# Side-chain preferences at a minibinder interface with a CheY-like protein

A histidine set among leucines and alanines marks the helical site considered here on a CheY-like chemotaxis protein from Nocardioides. Its ring offers both a flat packing surface and a hydrogen-bonding partner within a largely nonpolar patch, which is flanked by acidic residues. The binder is a helical miniprotein of 90 residues.

Target sequence: MGRSAVLVVDDDDDFRALVRLHLVASGFEVEEADSGEGALELVETSPPALVLSDLRMGGMDGAEVRERLARSHPDLPVFVWSALPTRAPSVMRKGLQALESVIAEHRETLLAQRSAQRSAQSSAQHSRRADTA

Starting binder sequence: HLSEEEQIELLEFALMNDFTEAQVRRAIDLIVENIEPEISPQDLIVEAYARARAALQAAGPSDREMERFERNVFTAIRIIRFVERRLAAQ

In silico complex, binder last:
Amino acid sequence: MGRSAVLVVDDDDDFRALVRLHLVASGFEVEEADSGEGALELVETSPPALVLSDLRMGGMDGAEVRERLARSHPDLPVFVWSALPTRAPSVMRKGLQALESVIAEHRETLLAQRSAQRSAQSSAQHSRRADTA
Amino acid sequence: HLSEEEQIELLEFALMNDFTEAQVRRAIDLIVENIEPEISPQDLIVEAYARARAALQAAGPSDREMERFERNVFTAIRIIRFVERRLAAQ
């Protein structure tokens, strides 16, 4: 349909790529932002099924992203996580286990996107790559 | 000459073992040199990652094994992005 499955927000390019790899390998569509400001803009133009944001980013942090989205998009699940210990409420520890928990909690929504992605990948994306090679 | 399945198996093996960055790079270079033009190294690592993670989870991995796996995946991701940027610039 018109929804991205997961928006991943993290200014660490390597960790963001790991998260993307895991989600794509699990069959889900991924959009990426490297800032909180970029994330808010993407949500307005291409609403995702859920948002997973790093807590500590330059500029707008993940807690601010979550607060703004809770007001503008109250039905959009937003998860914030951190590699470092934090006293901030409702912040998960970064890791593949936390990622699996997010996937399990929102499985039905993500599976709808997974079916659409699988069909598109098998027919469209491989054909376009062959045309450019 | 490696088939697509053999390339996936090579990457899976590299992700699950205690290889150096040089060894992982060598495996990726082999795949890139032998890959059909329409097959992306990114597509291969997605499948290899899926297989390696499933096998590791089924085995009940220790924290050390999971940490090693994550380091190998980071290494592979960085090398593949470097290779893809170099190819795109040509």

All complexes described here are computed models, and the binding outcomes drawn from them are predictions rather than measurements.

In the starting model, binder helix 3 lays I45, V46 and Y49 along the target surface formed by L21, H22, V24 and A25, while binder R53 reaches target H22 and E100. From binder helix 4, V73, F74 and I77 gather around target L18, E70 meets target L96, and R78 and R81 pair with target D14. Each variant is compared with the parent sequence, meaning the best design at that point, and mutations always refer to the binder.

## The acidic rim of the site

R78N appears to impair predicted binding to the target. In the parent sequence, R78 on binder helix 4 rests against target D14 and forms a salt bridge with it. Asparagine is neutral and much shorter, so loss of that pairing is a possible cause in this background. The variant cannot be placed reliably on the target, however, and its own contacts are unknown. R78 is retained.

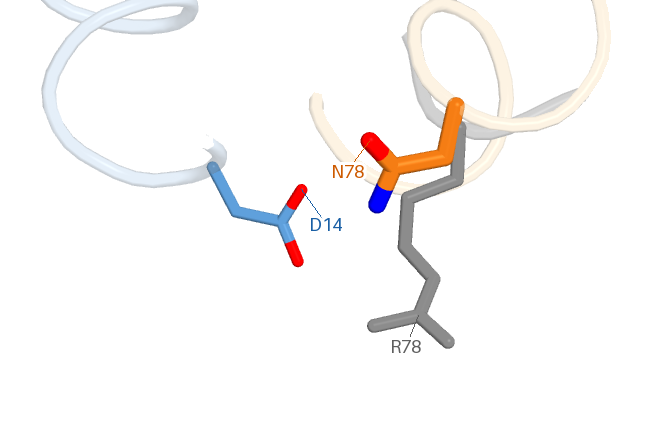
R78N beside target D14, with the variant laid onto the parent's pose and the old side chain in gray, the new one in orange and the target residue in blue. Here and below, any dashes link polar atoms that lie close in one sampled model; the discussion ignores those that don't recur across predictions.

Per the model, binding after R81M moves downward relative to the parent sequence. Binder R81, about a turn further along helix 4, forms a salt bridge with target D14 and a hydrogen bond to the backbone of target D13. Methionine keeps much of the length of arginine but can make neither interaction, and a nonpolar side chain may be poorly suited to this acidic edge. No dependable pose is available to check that reading, and the mutation is dropped.

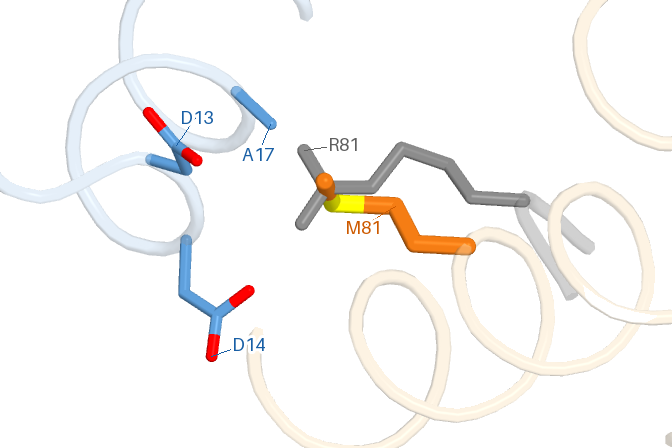
R81M with target D13, D14 and A17.

The binder with R53K is a weaker predicted hit than the parent sequence. R53, on binder helix 3, lies against target H22 and forms a salt bridge with target E100. Lysine preserves the positive charge, which suggests that charge alone is insufficient here and that the flat guanidinium group of arginine fits better against the histidine ring. This remains an inference, since the variant's binding mode is uncertain. The parent sequence is unchanged.

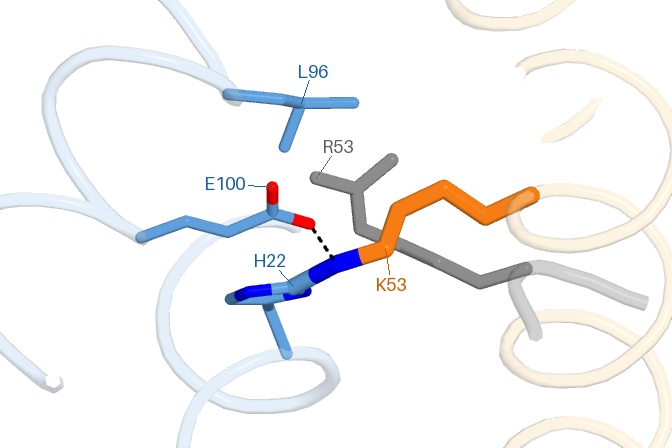
R53K with target H22, L96 and E100.

## Binder helix 3 against target L21 and H22

I45L appears to improve modelled binding to the target. Both isoleucine and leucine at this helix 3 position contact target L21, so the identity of the partner does not explain the gain. Leucine branches further from the backbone and is generally more favorable in a helix, and it may either fit L21 more comfortably or steady the binder locally. I45L is carried forward.

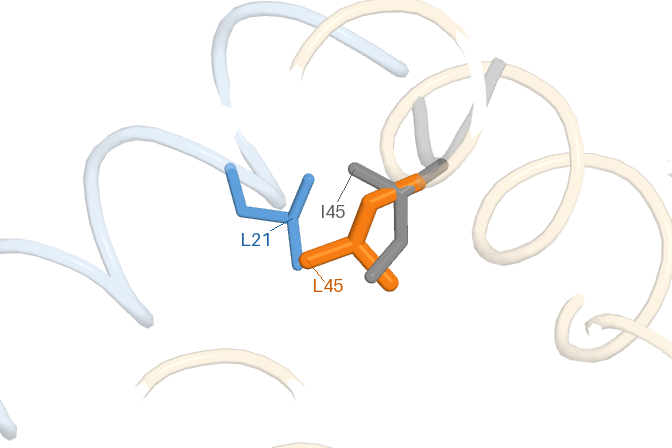
I45L with target L21.

With R53F, computed binding moves sharply upward relative to the parent sequence. In the I45L parent, binder R53 contacts and hydrogen-bonds to target H22 and pairs with target E100. Phenylalanine gives up these polar interactions and instead nestles against target H22, L96 and E100. A flat, hydrophobic ring plausibly suits the surface formed by the histidine, the leucine and the aliphatic part of the glutamate, at a lower desolvation cost than arginine.

Other contacts shift as well. Binder F69 gains contact with target L96, and binder F74 recovers its contact with target D14. Hydrogen bonds are lost from binder Q57 to target E100 and from binder R81 to the target D13 backbone. The mutation is kept, and the parent sequence becomes I45L/R53F.

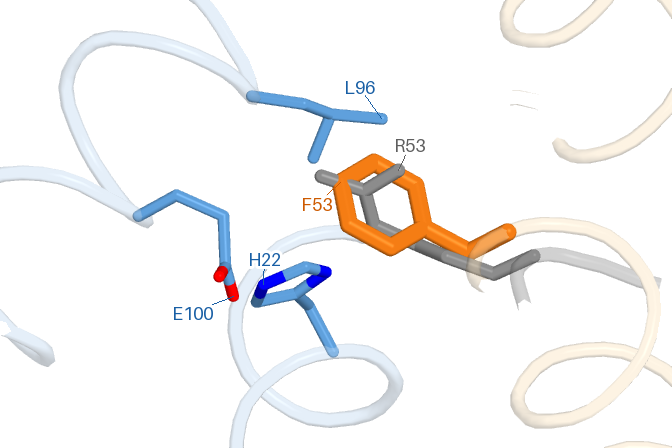
R53F with target H22, L96 and E100.

The Y49W binder is predicted to be a far weaker hit than the parent sequence. Binder Y49 sits on helix 3 between positions 45 and 53, where it spans target L21, H22 and A25 and hydrogen-bonds to H22. Tryptophan is also aromatic, but it is bulkier and lacks the hydroxyl group. The model finds no convincing placement for this variant, so crowding and loss of the hydrogen bond cannot be separated as explanations. Y49 stays.

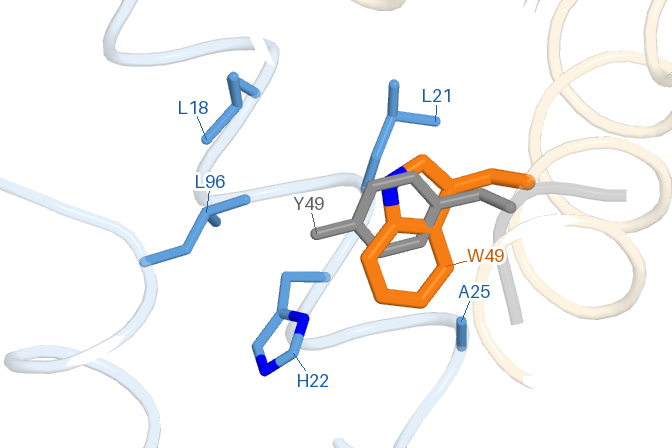
Y49W with target L18, L21, H22, A25 and L96.

L45F appears to have no appreciable effect on predicted binding. Phenylalanine contacts target L21 just as leucine does, and binder R81 regains its hydrogen bond to the target D13 backbone. Position 45 therefore seems to have room for a larger hydrophobic side chain without drawing a net benefit from it. The parent sequence keeps L45.

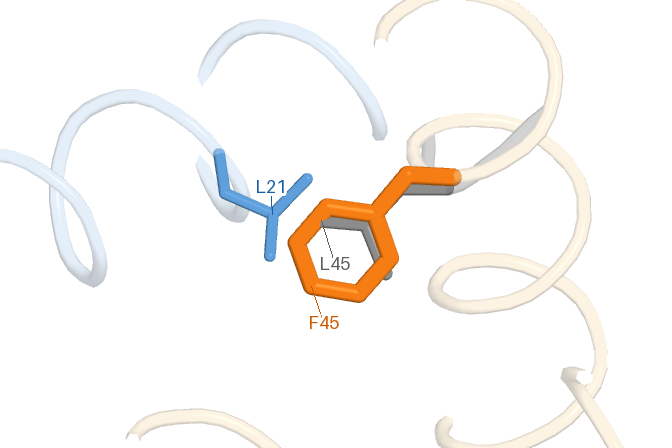
L45F with target L21.

## The nonpolar patch and its surroundings

According to the model, binding after F74D falls steeply relative to the parent sequence. On binder helix 4, F74 covers target D14, F15 and L18, whereas aspartate only grazes D14 and L18 and no longer reaches F15. The mutation removes a broad hydrophobic surface and places a carboxylate near target D14, so lost packing and charge repulsion probably both contribute. It is not carried forward.

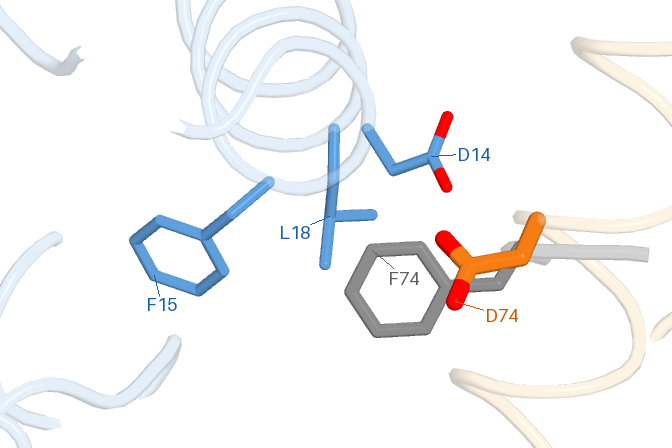
F74D with target D14, F15 and L18.

The binder carrying E33A is computed to be a hit comparable to the parent sequence. Position 33 lies on binder helix 2, and neither glutamate nor alanine makes a persistent contact with the target. The result is consistent with a side chain that plays little part in recognition, and E33 is left in place.

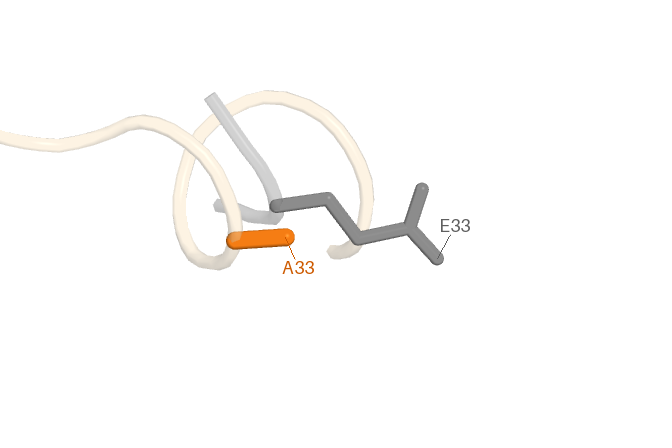
E33A, with no target residue close enough to be drawn.

L45S appears to impair predicted binding severely. It replaces the helix 3 leucine that meets target L21 with a small, polar residue that is less favorable in a helix, and the resulting complex is too uncertain for contacts to be assigned. Taken with the isoleucine, leucine and phenylalanine variants, this suggests that position 45 needs enough nonpolar bulk to cover L21. Leucine is retained.

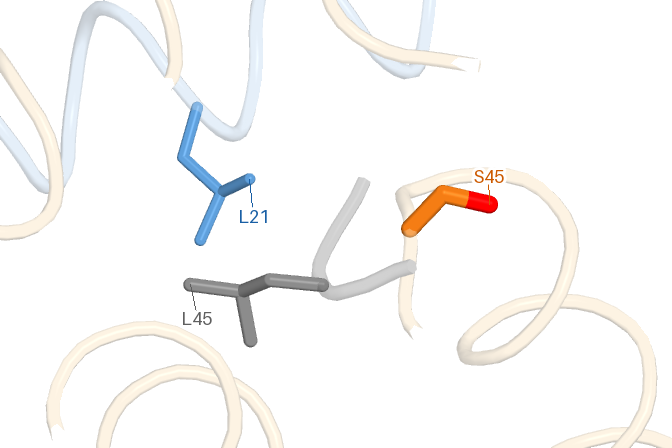
L45S with target L21, the variant being laid onto the parent's pose.

Modelled binding after R81K moves neither up nor down relative to the parent sequence. In this parent, binder R81 forms a salt bridge with target D14, while lysine makes only a glancing contact with target A17. Binder F53 also loses its contact with target L96. Neither interaction seems essential in this background, but the variant offers no gain and is not adopted.

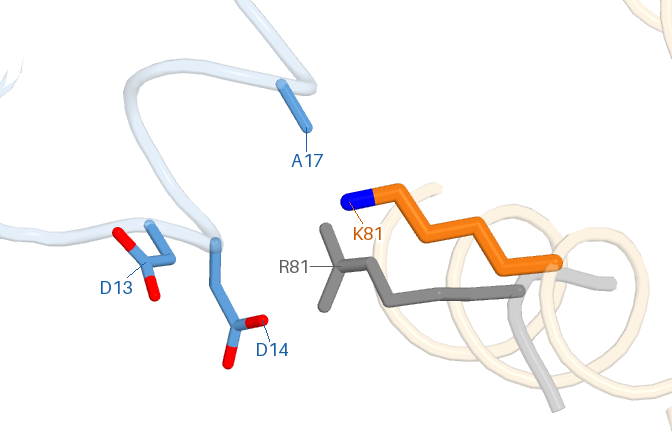
R81K with target D13, D14 and A17.

The P61A binder is a predicted hit on a par with the parent sequence. P61 lies in a binder loop and just brushes target Q97, and alanine has no lasting contact with the target. Neither that marginal contact nor the backbone restraint of proline seems to matter much to the interface. The parent sequence keeps P61.

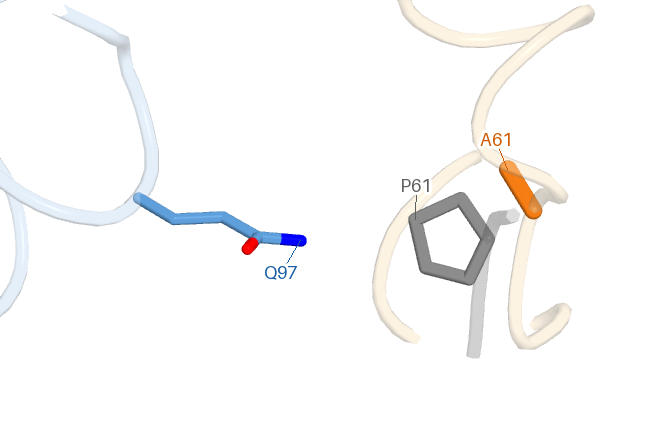
P61A with target Q97.

F74N appears to weaken binding in the model. Like aspartate, asparagine at this helix 4 position only skims target D14 and L18, in place of the close fit of phenylalanine against target D14, F15 and L18. Because asparagine is neutral, the decline points to loss of the ring as a cost in itself. The larger penalty for the similarly sized aspartate is consistent with an added cost from negative charge. F74 is retained.

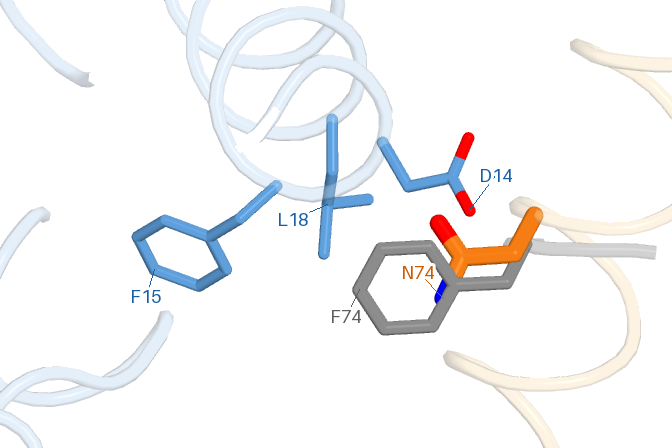
F74N with target D14, F15 and L18.

Per the model, F53L shifts binding downward relative to the parent sequence. Binder F53 lies against target H22, L96 and E100, but leucine keeps only a faint contact with H22. Binder R81 recovers its hydrogen bond to the target D13 backbone, which evidently does not compensate. Hydrophobicity alone thus seems insufficient at position 53, and the reach and flatness of the ring probably matter, in keeping with the earlier preference for arginine over lysine. F53 stays.

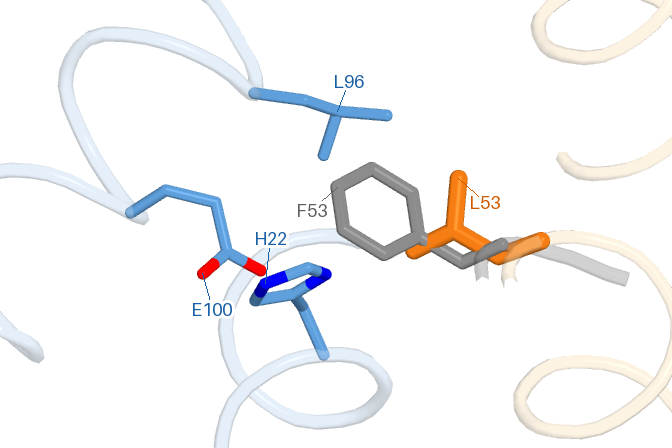
F53L with target H22, L96 and E100.

## The C-terminal part of binder helix 4

The binder with R81Q is expected to be a hit comparable to the parent sequence. Glutamine gives up the salt bridge to target D14 and makes only slight contact with target A17, so a positive charge seems dispensable here. The contrast with R81M may reflect a preference for polar side chains. However, methionine is tested only in the starting design, and the I45L/R53F interface may simply depend less on this position. R81 is kept.

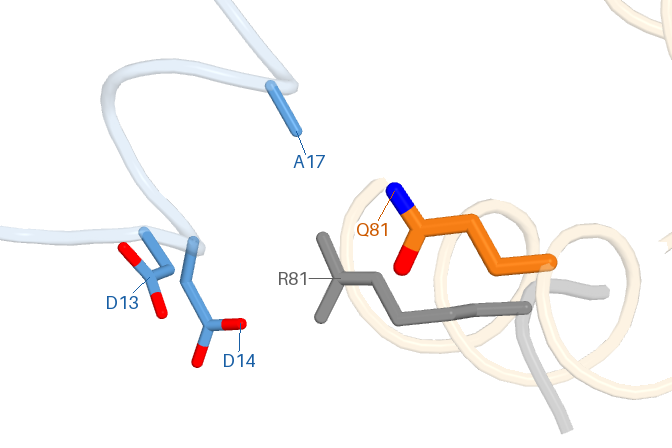
R81Q with target D13, D14 and A17.

F82E appears to improve predicted binding to the target. Neither phenylalanine nor glutamate at this helix 4 position contacts the target consistently, so direct contacts do not explain the result. Elsewhere, binder E70 gains a hydrogen bond to the backbone of target L96, and binder R81 regains its bond to the backbone of target D13. Binder F53 loses contact with target L96, and binder R78 loses its salt bridge to target D14. Replacing a hydrophobic side chain with a charged one may alter how helix 4 sits, although this is speculative. F82E is carried forward.

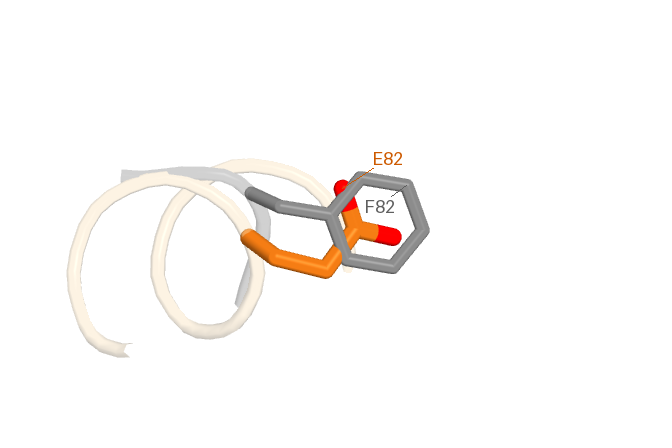
F82E, with no target residue close enough to be drawn.

## The interface as a whole

The best design in the series is I45L/R53F/F82E. It is predicted to bind far better than the starting design, and its interface is modelled with confidence.

Final binder sequence: HLSEEEQIELLEFALMNDFTEAQVRRAIDLIVENIEPEISPQDLLVEAYARAFAALQAAGPSDREMERFERNVFTAIRIIREVERRLAAQ

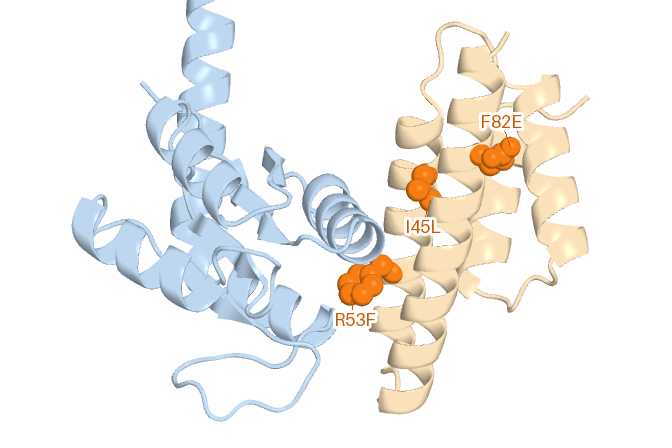
The whole final complex, with the target in pale blue, the binder in pale orange and the side chains changed by I45L/R53F/F82E as orange spheres.

The predictions favor a binder that covers the nonpolar strip around target L18, L21 and A25 and sets aromatic rings against target H22. On binder helix 3, position 45 calls for a substantial hydrophobic side chain, with leucine and phenylalanine comparable and leucine preferred to isoleucine. Tyrosine at position 49 combines packing with a hydrogen bond to the histidine. At position 53, phenylalanine is the most favorable residue tried, even though nearby target E100 offers a salt bridge.

On binder helix 4, the predictions favor phenylalanine at position 74, against target D14, F15 and L18. Binder V46, V73 and I77 complete the cover of the nonpolar strip, binder M66, F69 and E70 surround target L96, and binder Q42 hydrogen-bonds to target R20, although none of these positions is varied. The contacts at the acidic rim seem to depend more on context. Arginine is preferred to asparagine at binder position 78 in the starting design, yet its salt bridge is absent from the final model, and position 81 accepts lysine or glutamine in the I45L/R53F background. Outside the direct interface, glutamate is favored over phenylalanine at position 82, and alanine is tolerated at positions 33 and 61.

The models argue against small polar residues at binder positions 45 and 74, including an acid at 74 beside target D14. They also disfavor tryptophan at 49, lysine or leucine at 53 and, at least in the starting design, methionine at 81. Overall, they favor closely fitted hydrophobic and aromatic side chains at the center of the site, with polar residues around its edge.